# Exploring a minibinder against riboflavin synthase

A tryptophan near the C-terminus of bacterial riboflavin synthase offers a broad ring for a binder to rest against. It belongs to a site made of a helix, neighboring loops and the enzyme's N-terminal methionine.

The target sequence is: MFTGIIEGIGTVRKIVRRRTSHRLTIRSPFSLARVKLGESIAVNGVCLTVVARRQRSFDVDVALESLRVTTLGELGQGSPVNLERALRLHDRLGGHLVLGHVDAFGTLTKIKKYSKGPRSPTEGPSRLWRSKGPRSLIEGQEWQITFPPRLKKYILTKGSIALDGVSLTVNAIKGSHFSIYLIPYTLKCTTLKGKKPKDRLNIEVDILGKYVERWRAKSG

The starting binder, with 65 residues and three helices, is: DYEAHRRFIDFIAERLREMGVDLTEEEKEEVAEELRDDFDNVDDEELLERIFEAIERKQRAKEAR

All structures and binding outcomes here are computer predictions, not measurements. Each mutant is built on and compared with the reference, the best design so far.

## Leu48Phe/Glu49Ala

In the binder's third helix, Leu48 lies against the target's Met1, Leu97 and Tyr211, while Glu49 hydrogen-bonds to Tyr211 and pairs with Arg214. What happens when one grows and the other shrinks?

The mutant is predicted to bind worse. Phe48 keeps only Leu97, and Ala49 loses both polar links. The ring may fit poorly where leucine sat, though neither replacement is tested alone.

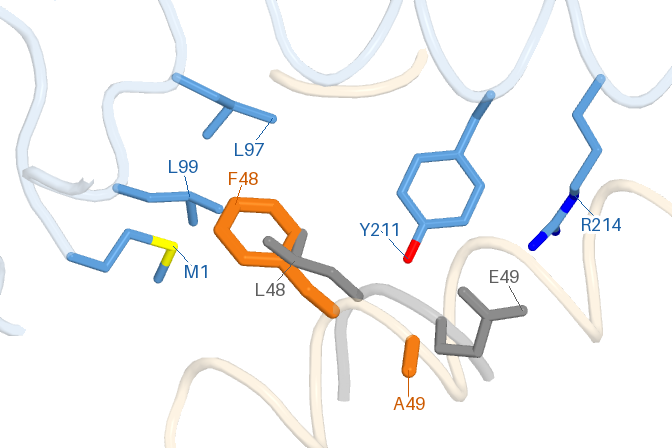
Leu48Phe/Glu49Ala, with old side chains gray, new ones orange, and target residues including Met1, Leu97 and Tyr211 blue. Only one of the repeated predictions is pictured each time, with dashes for its possible hydrogen bonds; only those that persist from model to model count as bonds in the text.

## Glu45Tyr

Glu45, in the same helix, grazes the target's Leu99, His101 and Tyr211. Would tyrosine make more of these neighbors?

The replacement is predicted to be neutral. Tyr45 finds no lasting contact, suggesting a peripheral position.

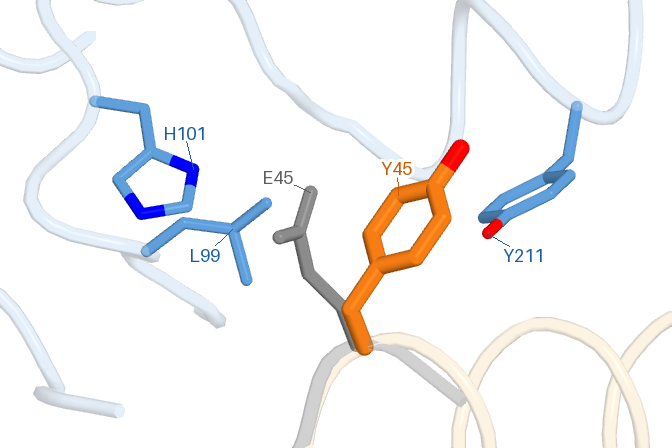
Glu45Tyr with target Leu99, His101 and Tyr211.

## Asp44His/Phe52Ser

Also in the third helix, Asp44 hydrogen-bonds to the backbone of target Met1, and Phe52 covers target Tyr211, Val212 and Trp215. Can histidine and serine take over?

Together they are computed to be unfavorable. His44 reaches target Leu87, Arg88 and Leu89 but loses the hydrogen bond, and Ser52 retains only Tyr211. The missing bond, the reduced hydrophobic bulk, or both could be responsible.

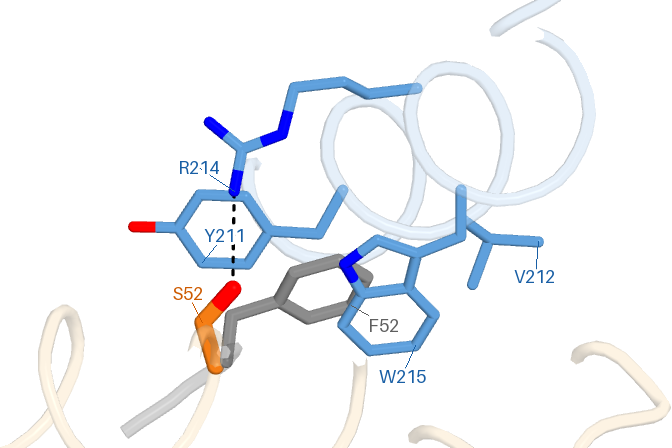
Phe52Ser with target Tyr211, Val212 and Trp215.

## Arg7Lys

Arg7, in the first helix, brushes the target's Leu89, His90 and Leu93. Does the kind of positive side chain matter here?

Predicted binding stays about level. Lys7 just reaches Leu93, so one marginal contact seems to stand in for another.

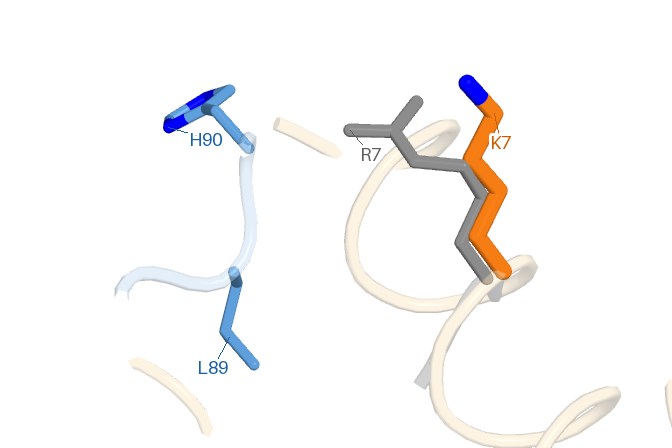
Arg7Lys with target Leu89 and His90.

## Glu45Asp

What if the binder's Glu45, at the fringe of target Leu99, His101 and Tyr211, keeps its charge but gets shorter?

This is expected neither to help nor to hurt. Asp45 skims the same residues, so the extra length probably contributes little.

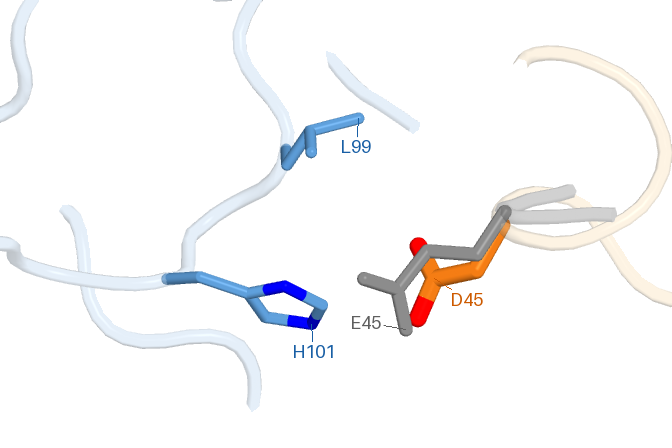
Glu45Asp with target Leu99 and His101.

## Glu63Arg

Near the binder's C-terminus, Glu63 has faint contact with target Trp215. How does the opposite charge fare?

The reversal is computed to be neutral. Arginine can stack on aromatic rings, but here it only grazes Trp215 and nearby Ser219.

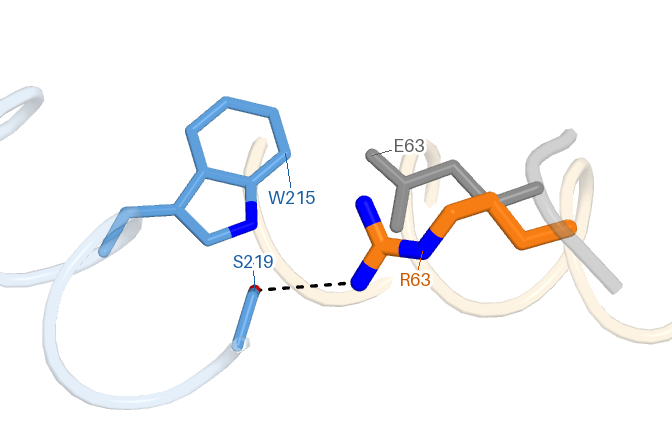
Glu63Arg with target Trp215 and Ser219.

## Phe8Tyr/Phe11Arg

In the first helix, Phe8 nestles among target Met1, Leu87, Leu89 and Leu97, while Phe11 lies along the target loop from Leu93 to Leu97. Do more polar side chains suit this surface?

The pair is predicted to be deleterious. Tyr8 loses Met1 and Leu87. Arg11 hydrogen-bonds to the backbone of Leu93 and Gly95 but gives up most of the loop packing. The new bonds apparently cannot repay the lost nonpolar contact, though the two replacements cannot be judged separately.

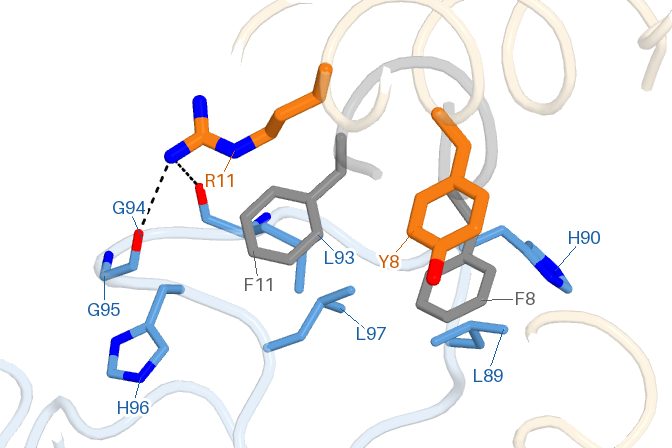
Phe8Tyr/Phe11Arg with target Leu89 and the loop from Leu93 to Leu97.

## Ala4Leu/Glu18Val

Ala4, in the first helix, touches target Leu89, and Glu18, in the binder loop that follows, has no stable partner. What do two branched hydrophobic residues bring?

This mutant is predicted to bind better, and it replaces the starting design as the reference. Leu4 spans target Leu89 and His90, Val18 approaches target Lys158 and Gly159, and binder Arg7 gains a hydrogen bond to the backbone of target Asp91. Broader packing is a plausible cause, but the credit belongs to the pair.

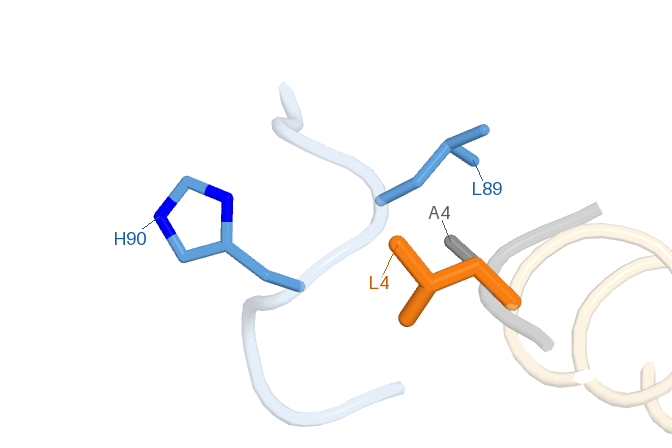
Ala4Leu with target Leu89 and His90.

## Leu4Asn/Leu16Ile

Leu4 now rests on target Leu89 and His90, and Leu16, farther along the first helix, meets target Leu208. Will similarly sized side chains serve as well?

The replacements are expected to hurt, so both leucines stay. Asn4 loses Leu89. Ile16 still meets Leu208, although binder Arg15 no longer does. An amide may be a poor partner for Leu89, or isoleucine's branching may disturb local packing.

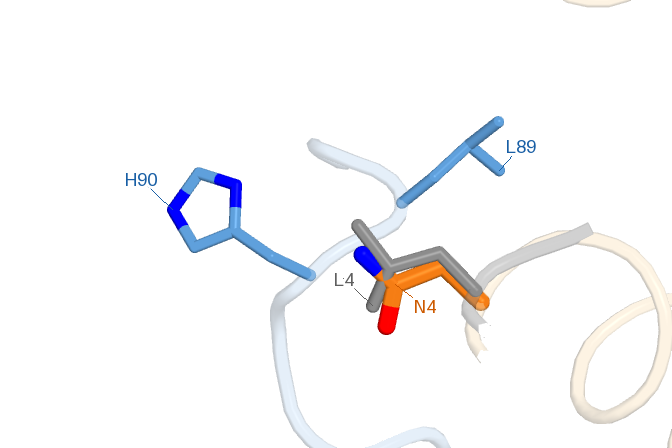
Leu4Asn with target Leu89 and His90.

## Met19Tyr

From the loop after the first helix, Met19 reaches target Leu156, Asp206, Leu208, Gly209 and Val212. Is there room for tyrosine?

The replacement is predicted to be beneficial and joins the reference. Tyr19 keeps all those neighbors, hydrogen-bonds to Asp206, and makes a backbone hydrogen bond to target Arg216. Its ring probably preserves the nonpolar packing while its hydroxyl gives the carboxylate a partner that methionine cannot supply.

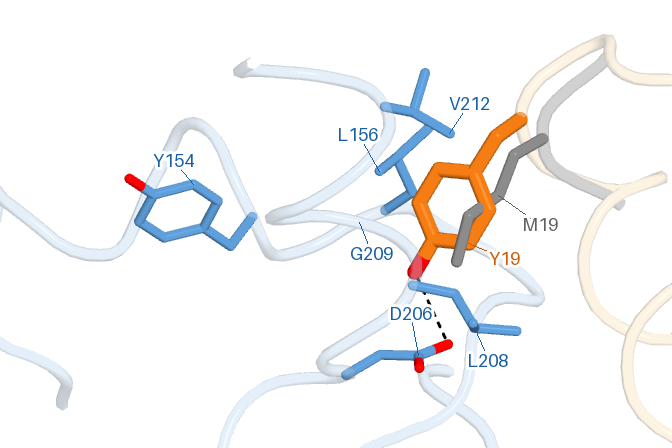
Met19Tyr with target Leu156, Asp206, Leu208, Gly209 and Val212.

## Glu56Arg

Glu56, in the third helix, leans on target Trp215 and forms a salt bridge with target Lys218. What does reversing its charge do?

Computed binding hardly moves. Arg56 lies against both residues despite sharing the lysine's charge. Added packing may offset the repulsion, or the bridge may be worth little.

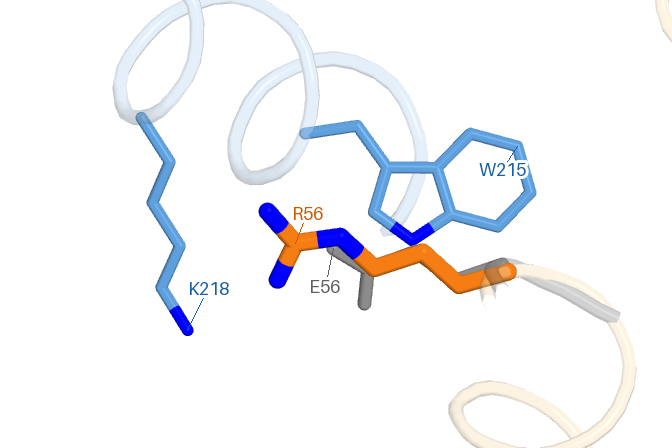
Glu56Arg with target Trp215 and Lys218.

## Ile12Thr/Arg60Glu

Ile12, in the first helix, now only skims target Leu208. Arg60, in the third, hydrogen-bonds to target Ser219 and the backbone of Trp215. How do threonine and glutamate compare?

The combination is predicted to be neutral. Thr12 settles against target Leu97 and Leu208, while Glu60 contacts and hydrogen-bonds to Trp215 but loses Ser219. Gains and losses may cancel.

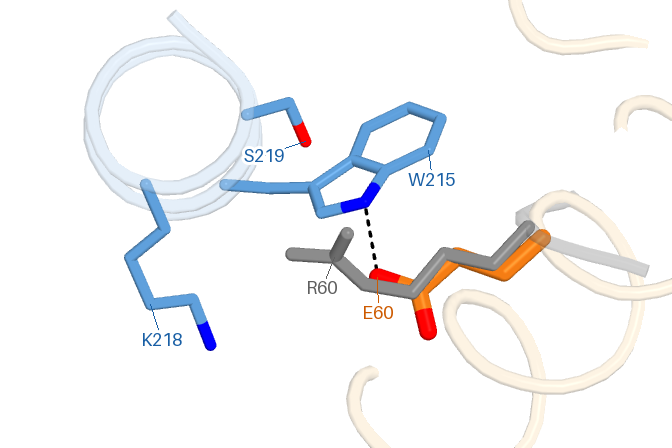
Arg60Glu with target Trp215, Lys218 and Ser219.

## Val42Ala

Val42, in the loop before the third helix, has no persistent target contact. Does trimming it matter?

No appreciable effect is predicted. Ala42 also stays clear of the target, which likely explains the tolerance.

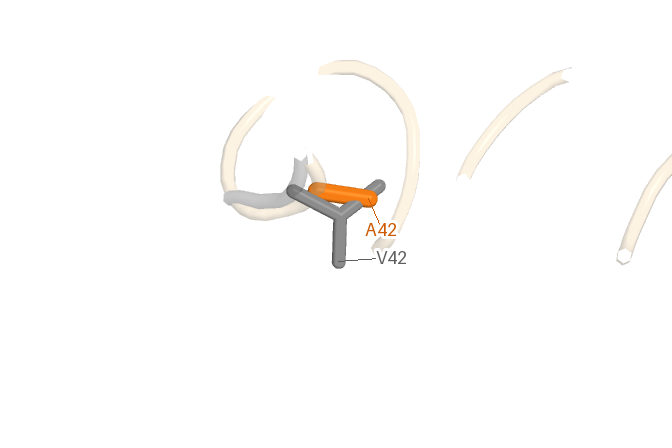
Val42Ala, with no target residue close enough to draw.

## Glu49Leu

The binder's Glu49 forms a salt bridge with target Arg214. What follows if it turns hydrophobic?

The mutant is expected to bind about as well as the reference. Leu49 trades the bridge for packing on target Tyr211, perhaps an even exchange. Elsewhere, binder Leu4 loses target Leu89, and binder Asp44 its bond to target Met1.

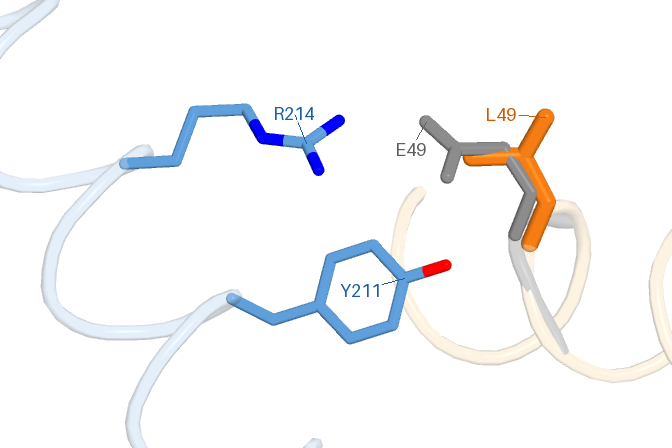
Glu49Leu with target Tyr211 and Arg214.

## Glu49Pro/Phe52Leu

Glu49 pairs with target Arg214, and Phe52 sits on target Tyr211 and Trp215. Can the third helix accept proline and leucine here?

The computed effect is neutral. Pro49 only grazes Tyr211, while Leu52 contacts target Leu208 and Tyr211, probably preserving enough hydrophobic cover. The contacts do not explain why proline, which often disrupts helices, is tolerated.

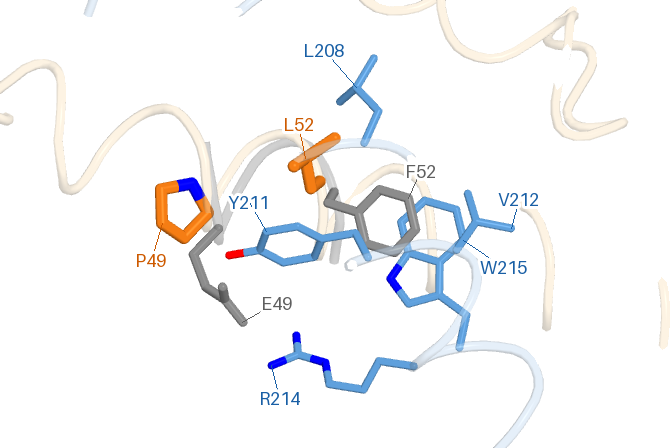
Glu49Pro/Phe52Leu with target Leu208, Tyr211, Arg214 and Trp215.

## Arg60Lys/Glu63Leu

Arg60 hydrogen-bonds to target Trp215 and Ser219, while binder Glu63 now lacks a steady partner. Do lysine and leucine shift the balance?

Predicted binding is essentially unchanged. Lys60 loses both bonds and Leu63 finds no lasting contact, suggesting that this end of the helix contributes little.

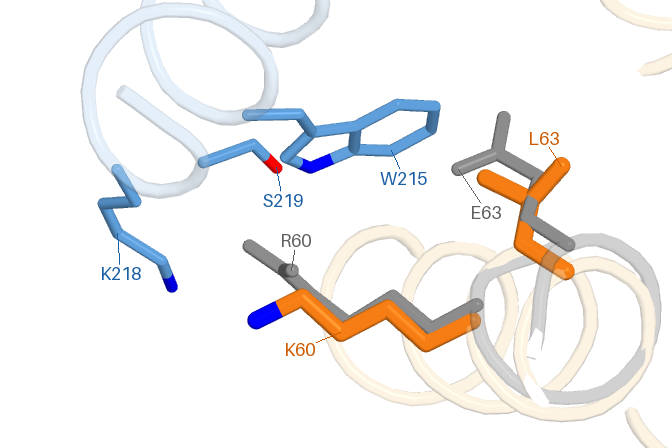
Arg60Lys/Glu63Leu with target Trp215, Lys218 and Ser219.

## Ala4Leu/Glu18Val/Met19Tyr

The best design carries only these three replacements. It is predicted to bind far better than the start, with a confidently modelled interface.

Its sequence is: DYELHRRFIDFIAERLRVYGVDLTEEEKEEVAEELRDDFDNVDDEELLERIFEAIERKQRAKEAR

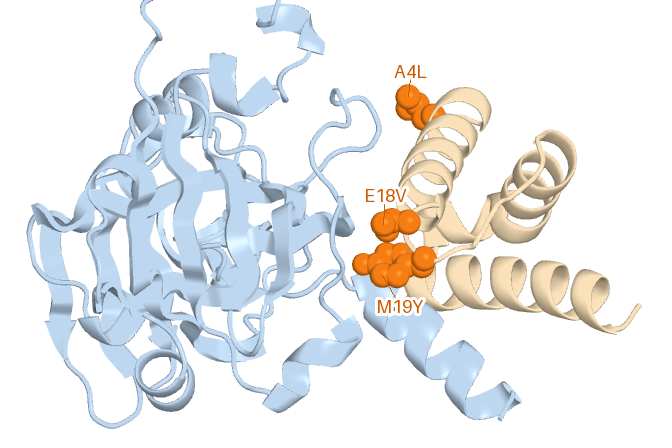
The whole complex, with the target pale blue, the binder pale orange, and the Ala4Leu/Glu18Val/Met19Tyr side chains as orange spheres.

The predictions favor a hydrophobic binder face with well-placed hydrogen bonds. The clearest single preference is tyrosine at binder position 19, packed beside target Leu208 and bonded to Asp206. Leu4 and Val18 are favored together. Paired replacements also support keeping binder Phe8 and Phe11 on the target loop from Leu89 to Leu97, Asp44 and Leu48 by target Met1, Leu16 on target Leu208, and a sizable hydrophobic residue at 52 against target Tyr211.

The combinations to avoid, by these predictions, put polar side chains at binder positions 4, 8, 11 or 52, or phenylalanine at 48 with alanine at 49. Binder positions 42, 45, 56, 60 and 63 appear tolerant, and neither the salt bridge to target Arg214 nor that to Lys218 seems essential.